# Fitting an antibody to a helical DUF1654 surface

Target, a DUF1654 domain-containing protein from Halomonadaceae: MPNPFSSYYQLSQRIQTAIQGANRRKCRQVHLRPEDGDNIDAWHRIISEIDENENVDITRSDTGWLVSWVPVEA

Starting antibody Fv: VH: QITLKESGPTLVKPTQTLTLTCTFSGFSFNKASMLISWIRQPPGKALEWLASIWPDDSKVNNPSLKSRLTVTKDTSKNQVVLTMTNMDPVDTATYYCARLDLVFPLPRGFDIWGQGTLVTVSS VL: DIQMTQSPSSLSTSVGDRVTITCRASQDVRSVLAWYQQKPGKAPKLLIYAADNLESGVASRFSGSGSGTDFTFTISSLQPEDVATYFCQQQYSEPLTFGQGTKLEIK

This is the structural model for those sequences.
């Protein structure tokens, strides 16, 4: 059973890294996919936090969440 | 104004069950990443985390206290309740409730604390 | 369990001095570490979260740094109102654990 604090932080870092990487590549979106063994409560908590940002749209997909945003200008 | 306040008995006899209530105001306990925890501090010693509860009723207890702890909430009363069984003199401490928000991407610390209530376990 | 060890256990210094307190975790806690101030008879007050982020409303003389297992808390210029005990706390993994504190006094 996943540890609720460490699972949240580890998943948070993984998601942040994915978003930062997509933004660095000048993409406007990233597809976030749960992996086997991920804490589903941590996923819902993080997705809920991201969805509160007015500059971000989240769409549920067959395999996870599609997160899209306004690109950061250089 | 955001506040938390602990209430309950200040003197408990060994083997008895302690029930403490944390009453909060000034915020809604409905944000998925937000939690309320119970934390105690024996006189002159380090703080010890006891348990946490989320708005969705998810809970986690300190494994060193195993099944002695029960945490519940009553959203209609803005309350979180700690029950701790089989009290012993070593459980004498100031008991706090505190709020933590697991904010993405940088989790915050316990930003709001109650004033604490000293519970003495003595015959 | 992740043990948090603070150094020094107590410190006496002068107003205006730089104060440095260290915290060592027995296992990697990444940057999920907070620092608190506690005055006698009062609850802890959050100063620093996520190792180096200043909590809103906290004076800029307070700062933190570090990651992994070694963390540092600094008061750039000690003020009389800073007399207190300071604690680190990891929230990376259960059980959440606190350092035993550093008691700070003025000479």
């Amino acid at each position: 059973m996943p540890n609720p604090f460490s699972s949240y932080y580890q998943l948070s870092q993984r998601i942040q890294t994915a978003i930062q990487g997509a933004n660095r590549r000048k993409c406007r979106q990233v597809h976030l996919r749960p992996e086997d063994g991920d804490n589903i409560d941590a996923w819902h908590r993080i997705i809920s936090e991201i969805d509160e940002n007015e500059n971000v749209d989240i769409t549920r997909s067959d395999t996870g969440w599609l997160v899209s945003w306004v690109p950061v200008e250089a | 104004q955001i506040t938390l306040k602990e209430s309950g008995p200040t003197l408990v006899k060994p083997t008895q069950t302690l029930t403490l209530t944390c009453t909060f105001s000034g915020f809604s306990f409905n944000k998925a990443s937000m939690l309320i925890s119970w934390i105690r501090q024996p006189p002159g010693k380090a703080l010890e985390w006891l348990a946490s509860i989320w708005p969705d009723d998810s809970k986690v207890n300190n494994p060193s206290l195993k099944s002695r702890l029960t945490v519940t909430k009553d959203t209609s009363k803005n309350q979180v309740v700690l029950t701790m069984t089989n009290m012993d003199p070593v459980d004498t401490a100031t008991y706090y409730c505190a709020r933590l928000d697991l904010v993405f991407p940088l989790p915050r610390g316990f930003d709001i604390w109650g004033q604490g209530t000293l519970v003495t376990v003595s015959s | 369990d992740i043990q948090m060890t603070q150094s020094p256990s107590s410190l006496s210094t002068s107003v205006g001095d730089r104060v440095t307190i260290t915290c060592r975790a027995s296992q990697d806690v990444r940057s999920v570490l907070a620092w608190y101030q506690q005055k006698p008879g009062k609850a802890p007050k959050l100063l620093i979260y996520a190792a180096d982020n200043l909590e809103s409303g906290v004076a800029s003389r307070f700062s933190g740094s570090g990651s992994g297992t070694d963390f540092t808390f600094t008061i750039s210029s000690l003020q009389p109102e800073d007399v207190a005990t300071y604690f680190c706390q990891q929230q990376y993994s259960e059980p959440l654990t606190f350092g035993q504190g550093t008691k700070l006094e003025i000479k």

The site is mostly helical. The target offers the rings of Pro4, Phe5, Tyr8 and Tyr9, a hydrophobic patch formed by Ile15, Ile46 and Ile50, and charges at Asp41, Arg45 and Glu49. Antibody residues are marked heavy or light, and numbering is sequential along each chain.

All structures and binding effects here are computed predictions, not experimental findings. Each candidate is made from, and compared with, the best design so far, called the reference.

## Around target Phe5 and Glu49

Candidate 1 combines heavy p.Trp54Asp and light p.Gln91Trp. Heavy Trp54, in CDR-H2, lies against target Pro4, Phe5 and Arg45, while light Gln91, in CDR-L3, grazes that same Phe5. What happens to predicted binding?

Prediction: It gets much weaker, and no reliable pose emerges. Replacing a broad ring with a small acid probably uncovers hydrophobic surface, though the bulky light-chain swap may contribute.

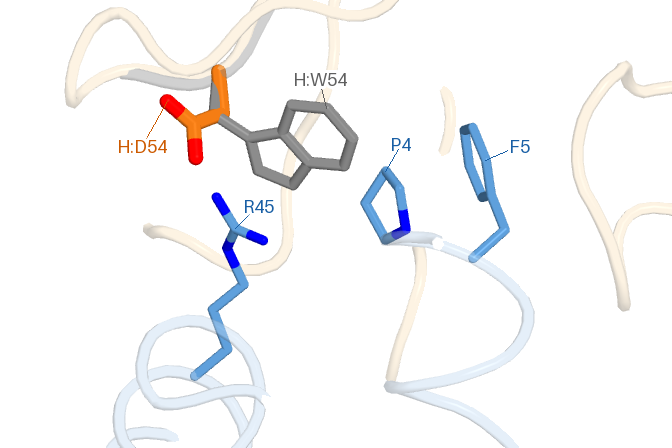
Heavy p.Trp54Asp is overlaid on the reference pose, with the old side chain gray, the new one orange, and target Pro4, Phe5 and Arg45 blue. Each close-up shows one of several predicted models, with close polar atoms joined by dashes; the discussion ignores those that don't recur across predictions.

Candidate 2 carries heavy p.Ser33Thr in CDR-H1, where the serine touches and hydrogen-bonds to target Glu49. Claim: this variant is a better predicted binder than the reference. Agree or disagree?

Prediction: Disagree; it binds far worse and cannot be placed with confidence. Threonine keeps the hydroxyl and adds only a methyl group, so the contacts do not explain the loss in this design.

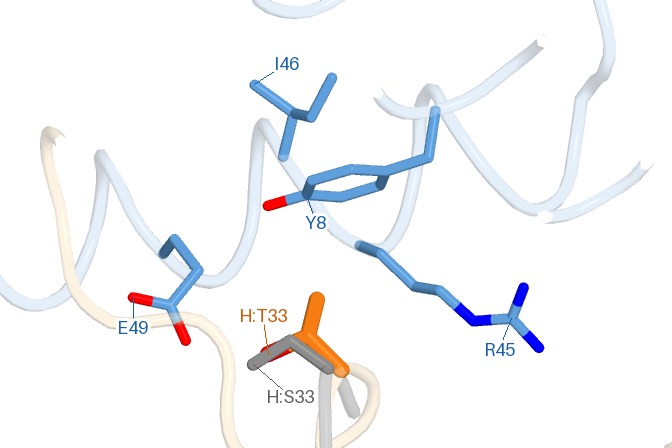
Heavy p.Ser33Thr is overlaid on the reference pose beside target Tyr8, Arg45, Ile46 and Glu49.

Candidate 3 makes light p.Glu94Ala in CDR-L3. The glutamate rests on target Asn3, Pro4 and Phe5 and hydrogen-bonds to the Phe5 backbone. If we introduce alanine, does modelled binding go down?

Prediction: No, it goes up, and this becomes the reference. Light Ala94 still touches target Phe5 and makes a backbone hydrogen bond to target Asn3. Elsewhere, heavy Pro105 gains a backbone hydrogen bond to target Gln13, while heavy Ser33 loses its packing against target Glu49. Alanine may avoid the cost of partly burying a charge beside nonpolar rings.

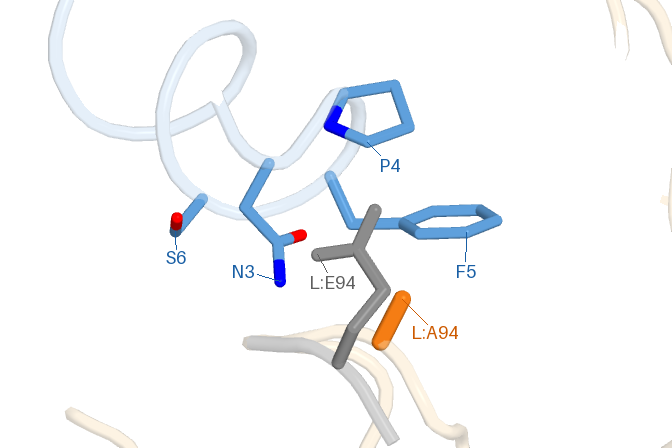
Light p.Glu94Ala is shown with target Asn3, Pro4, Phe5 and Ser6.

## The aromatic contacts and the charged edge

Candidate 4 pairs heavy p.Phe104Pro with light p.Tyr92Gly. Heavy Phe104, in CDR-H3, nestles among target Ser12, Ile15, Gln16, Ile46, Glu49 and Ile50, with a backbone hydrogen bond to target Tyr8. Light Tyr92 lies against target Ser6 and Tyr9 and hydrogen-bonds to target Gln10 and the Ser6 backbone. Do we lose predicted affinity?

Prediction: Yes, it falls steeply, leaving no dependable pose. Both swaps remove aromatic surface and change backbone flexibility, so either could be responsible.

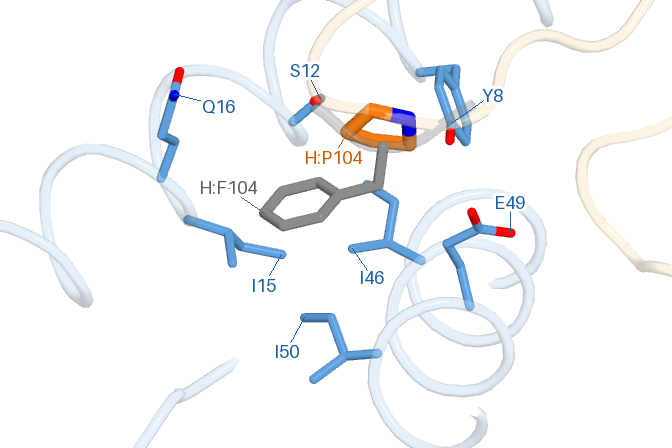
Heavy p.Phe104Pro is overlaid on the reference pose among target Ile15, Ile46 and Ile50.

Candidate 5 changes two CDR-L3 neighbours, with light p.Tyr92Arg and light p.Ser93Thr. The tyrosine engages target Ser6, Tyr9 and Gln10, and the serine hydrogen-bonds to target Asn3. What happens to computed binding if we go with both?

Prediction: It weakens greatly, and the pose is uncertain. Flexible, charged arginine may be a poor substitute for a ring against target Tyr9, but its effect cannot be separated from the threonine's.

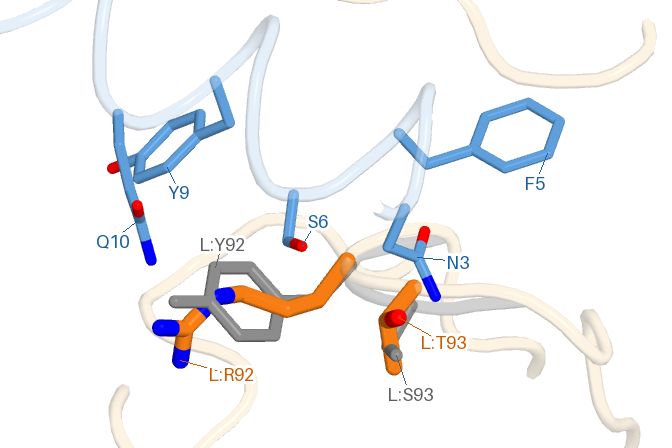
Light p.Tyr92Arg and p.Ser93Thr are overlaid on the reference pose near target Asn3, Ser6, Tyr9 and Gln10.

Candidate 6 has only heavy p.Phe104Gln, replacing the ring that reaches the target's isoleucine patch. Claim: it is predicted to bind better than the reference. Agree or disagree?

Prediction: Disagree; it binds much worse. Glutamine touches target Ser12 and hydrogen-bonds to target Gln13 but no longer packs against the isoleucines. Heavy Pro105 also loses its hydrogen bond to target Gln13 and its packing against target Gln16. A new polar contact apparently cannot repay the lost hydrophobic burial.

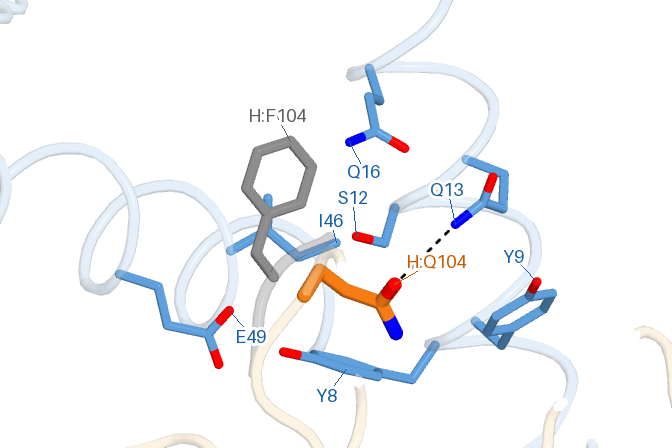
Heavy p.Phe104Gln is shown with target Ser12, Gln13, Gln16 and Ile46.

Candidate 7 joins heavy p.Trp54Tyr and heavy p.Leu100Phe. The tryptophan covers target Pro4, Phe5 and Arg45, whereas the CDR-H3 leucine only brushes target Phe5. If we introduce these swaps, does expected binding go down?

Prediction: Yes, it drops sharply, with no trustworthy placement. Tyrosine may cover too little of the patch, or phenylalanine may crowd its neighbours.

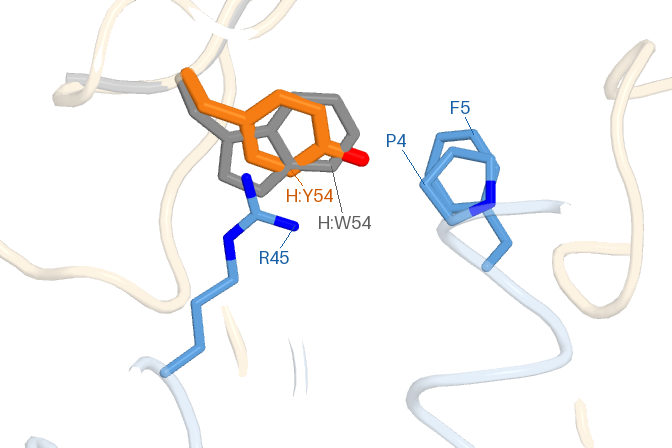
Heavy p.Trp54Tyr is overlaid on the reference pose against target Pro4, Phe5 and Arg45.

Candidate 8 is heavy p.Lys31Thr in CDR-H1, where lysine forms a salt bridge with target Glu49. If we make this swap, do we lose modelled affinity?

Prediction: Yes, a great deal, and the complex has no convincing arrangement. Short, neutral threonine cannot supply the charge pairing, which likely helps position this loop.

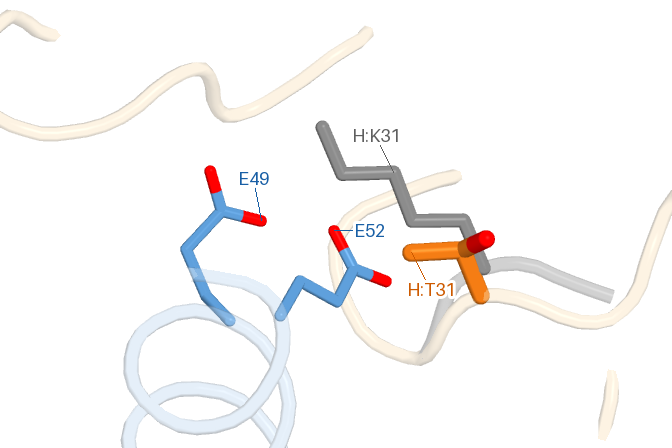
Heavy p.Lys31Thr is overlaid on the reference pose near target Glu49 and Glu52.

## CDR-H3 against the target helices

Candidate 9 makes heavy p.Val103Gly. The valine has only glancing contact with target Tyr8 and Glu49. What happens to predicted binding if we go with glycine?

Prediction: It improves, and the swap joins light Ala94 in the reference. Heavy Gly103 takes over backbone hydrogen bonding to target Tyr8 from heavy Leu102 and Phe104, and heavy Lys31 gains a salt bridge to target Glu52. Glycine's backbone freedom may let the loop settle more comfortably while sacrificing little packing.

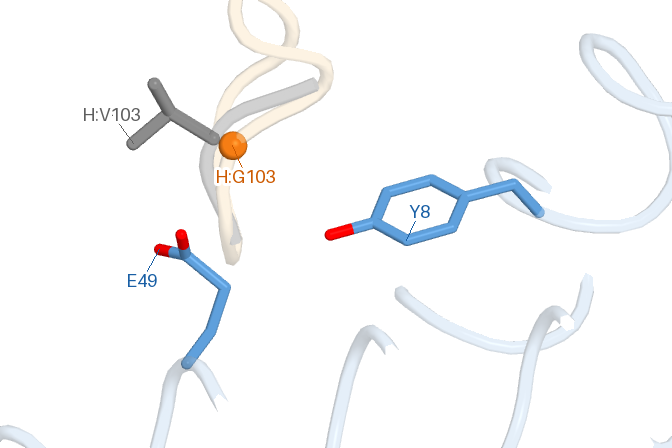
Heavy p.Val103Gly is shown with target Tyr8 and Glu49.

Candidate 10 carries heavy p.Leu106Ile, at a position with no lasting target contact. Claim: its computed binding beats the reference's. Agree or disagree?

Prediction: Disagree; it is far worse. Isoleucine skims target Ser12, Gln13 and Gln16, and heavy Pro105 gains a backbone hydrogen bond to target Ser12. However, heavy Lys31 loses its bridge to target Glu52, and heavy Ala32 its backbone hydrogen bond to target Arg45. Branching next to the backbone may reshape the loop and shift the wider interface.

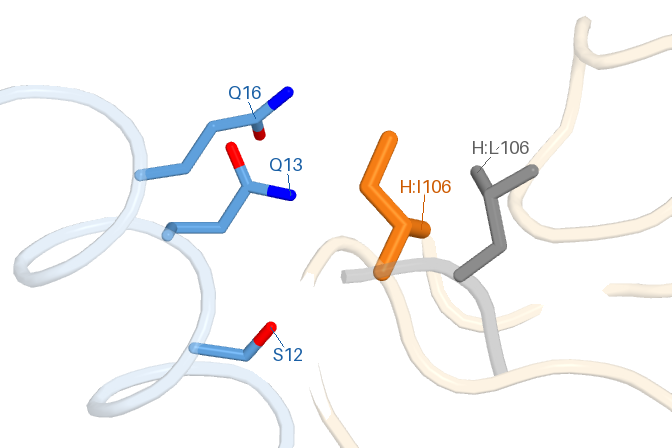
Heavy p.Leu106Ile is shown with target Ser12, Gln13 and Gln16.

Candidate 11 is heavy p.Leu102Asn. The leucine sits against the rings of target Phe5 and Tyr8. If we introduce asparagine, does modelled binding go down?

Prediction: Yes, it drops a long way, and no pose is credible. Asparagine is not much smaller, but its polar amide probably suits these aromatic surfaces poorly.

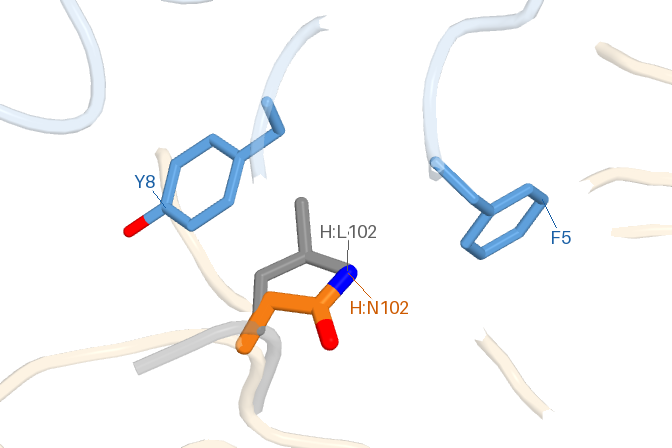
Heavy p.Leu102Asn is overlaid on the reference pose beside target Phe5 and Tyr8.

Candidate 12 makes heavy p.Phe104Arg. In this reference, the ring reaches target Ile19 as well as Ile15, Ile46 and Ile50, and still touches target Glu49. Do we lose predicted affinity?

Prediction: Yes, it falls heavily. Arginine only grazes target Tyr8, Ser12, Ile46, Glu49 and Ile50, forming no salt bridge. CDR-H1 also loses its bridge to target Glu52 and its backbone hydrogen bond to target Arg45. Despite the nearby acid, this patch seems to favor a nonpolar occupant.

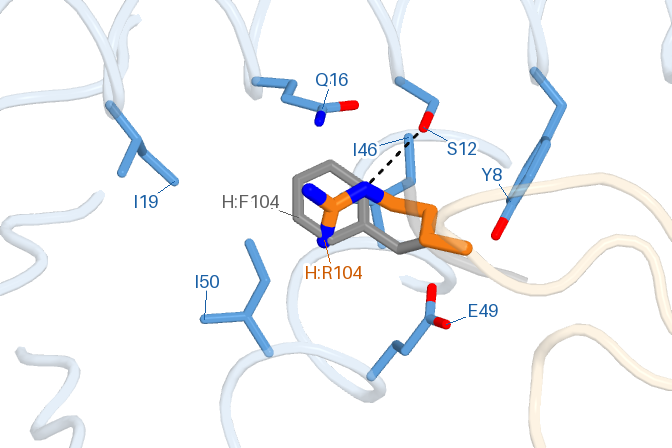
Heavy p.Phe104Arg is shown with target Tyr8, Ser12, Ile46, Glu49 and Ile50.

Candidate 13 combines heavy p.Trp54Asp and heavy p.Phe104Leu. The tryptophan spans target Pro4, Phe5 and Arg45, and the phenylalanine covers the target isoleucines. What happens to expected binding?

Prediction: It becomes far weaker, without a reliable pose. Leucine preserves hydrophobic character, but the aspartate also appeared in candidate 1 and could account for the loss, so leucine cannot be judged separately.

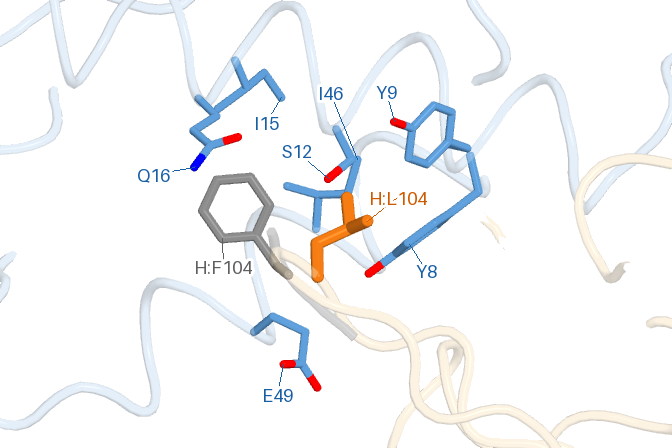
Heavy p.Phe104Leu is overlaid on the reference pose near target Ser12, Ile15, Gln16 and Ile46.

Candidate 14 pairs heavy p.Phe104Ile, at the same hydrophobic patch, with light p.Val32Thr in CDR-L1, where valine leans on target Tyr9. Claim: this is a better predicted binder than the reference. Agree or disagree?

Prediction: Disagree; it binds much worse, and its placement is doubtful. Isoleucine may lack the ring's reach, while threonine puts a hydroxyl into a nonpolar contact. Either or both could matter.

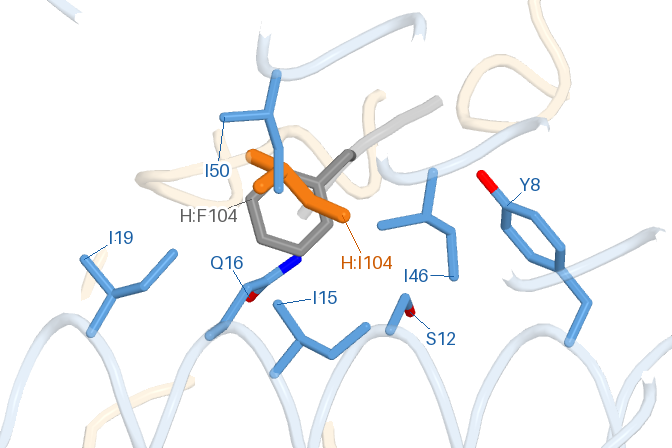
Heavy p.Phe104Ile is shown with target Ile15, Ile19, Ile46 and Ile50.

## Around target Phe5, Tyr8 and Tyr9

Candidate 15 has heavy p.Trp54Ile alone, replacing the ring over target Pro4, Phe5 and Arg45. If we introduce it, does computed binding go down?

Prediction: Yes, it drops severely, and no clear pose remains. This isolated swap suggests that hydrophobicity is not enough here, and that tryptophan's broad, flat face is what spans these residues.

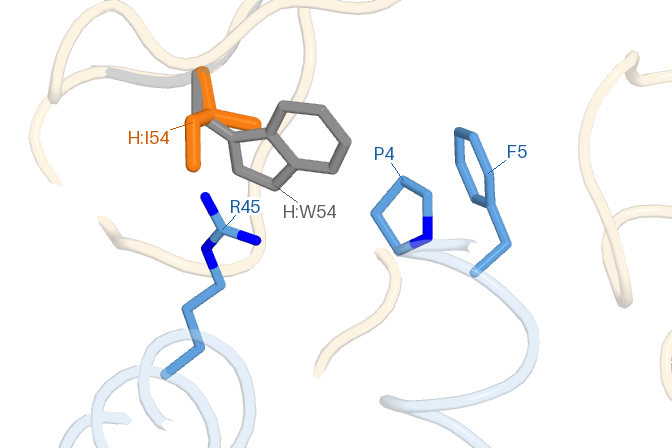
Heavy p.Trp54Ile is overlaid on the reference pose against target Pro4, Phe5 and Arg45.

Candidate 16 joins heavy p.Leu102Phe and light p.Leu96Asn, the latter in CDR-L3. Both leucines touch target Phe5, and the heavy one also meets target Tyr8. If we make both swaps, do we lose modelled affinity?

Prediction: Yes, it falls greatly, and the geometry is uncertain. The larger phenylalanine might crowd the target rings, or asparagine might weaken their nonpolar surroundings.

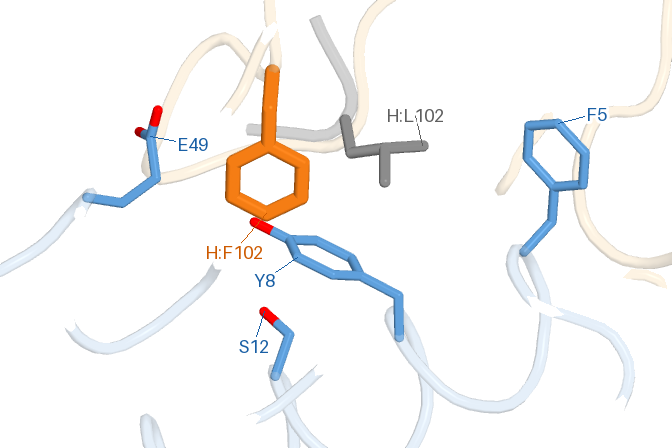
Heavy p.Leu102Phe is overlaid on the reference pose near target Phe5, Tyr8, Ser12 and Glu49.

Candidate 17 combines heavy p.Ser33Thr and light p.Arg30Leu. The serine hydrogen-bonds to target Glu49, and the CDR-L1 arginine lies against target Tyr9. What happens to predicted binding?

Prediction: It improves, and both swaps enter the reference. Heavy Thr33 keeps the hydrogen bond and fits against target Tyr8, Arg45 and Glu49, while light Leu30 merely brushes target Gln13. Target Tyr9 gains a hydrogen bond from light Gln91, plus packing and a backbone hydrogen bond from heavy Leu102. These gains may outweigh lost heavy-chain contacts with target Gln13, Ile19 and Glu52. The same threonine fared very poorly in candidate 2, so its effect appears to depend on light Leu30, the earlier retained swaps, or both. Neither new swap can take the credit alone.

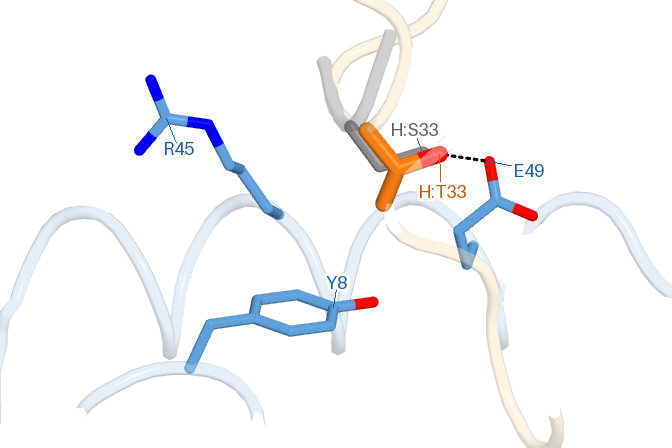
Heavy p.Ser33Thr is shown with target Tyr8, Arg45 and Glu49.

## The whole interface

Candidate 17 ranks best overall and is predicted to bind far better than the start. It carries heavy p.Ser33Thr and p.Val103Gly with light p.Arg30Leu and p.Glu94Ala.

Its sequence: VH: QITLKESGPTLVKPTQTLTLTCTFSGFSFNKATMLISWIRQPPGKALEWLASIWPDDSKVNNPSLKSRLTVTKDTSKNQVVLTMTNMDPVDTATYYCARLDLGFPLPRGFDIWGQGTLVTVSS VL: DIQMTQSPSSLSTSVGDRVTITCRASQDVLSVLAWYQQKPGKAPKLLIYAADNLESGVASRFSGSGSGTDFTFTISSLQPEDVATYFCQQQYSAPLTFGQGTKLEIK

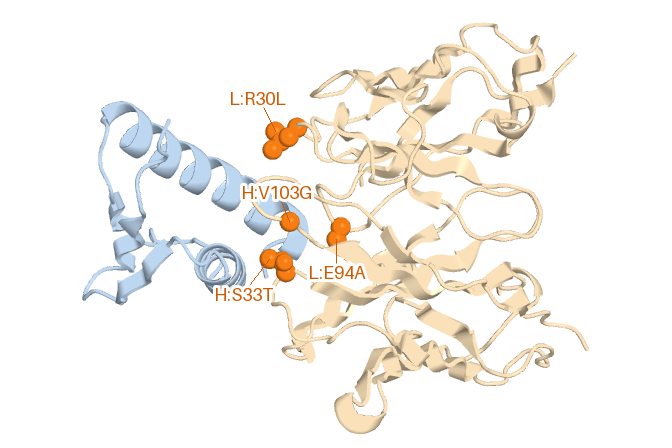
The final complex shows the target in pale blue, the antibody in pale orange, and side chains that differ from the start as orange spheres.

The predictions favor aromatic anchors: heavy Trp54 across target Pro4, Phe5 and Arg45, and heavy Phe104 against target Ile15, Ile46 and Ile50. They also favor nonpolar heavy Leu102 among the target's aromatic rings and positive heavy Lys31 beside target Glu49, which a hydroxyl at heavy position 33 also engages. Light Tyr92 and Val32 against target Tyr9, and light Leu96 against target Phe5, look worth keeping, though they change only in paired swaps.

Small residues are favored at light 94 and heavy 103, where the backbone makes the hydrogen bonds. The predictions argue against shrinking the aromatic anchors, putting polar or charged groups into the hydrophobic contacts, removing the charge at heavy 31, or assuming that a residue with no steady target contact, such as heavy Leu106, is free to change.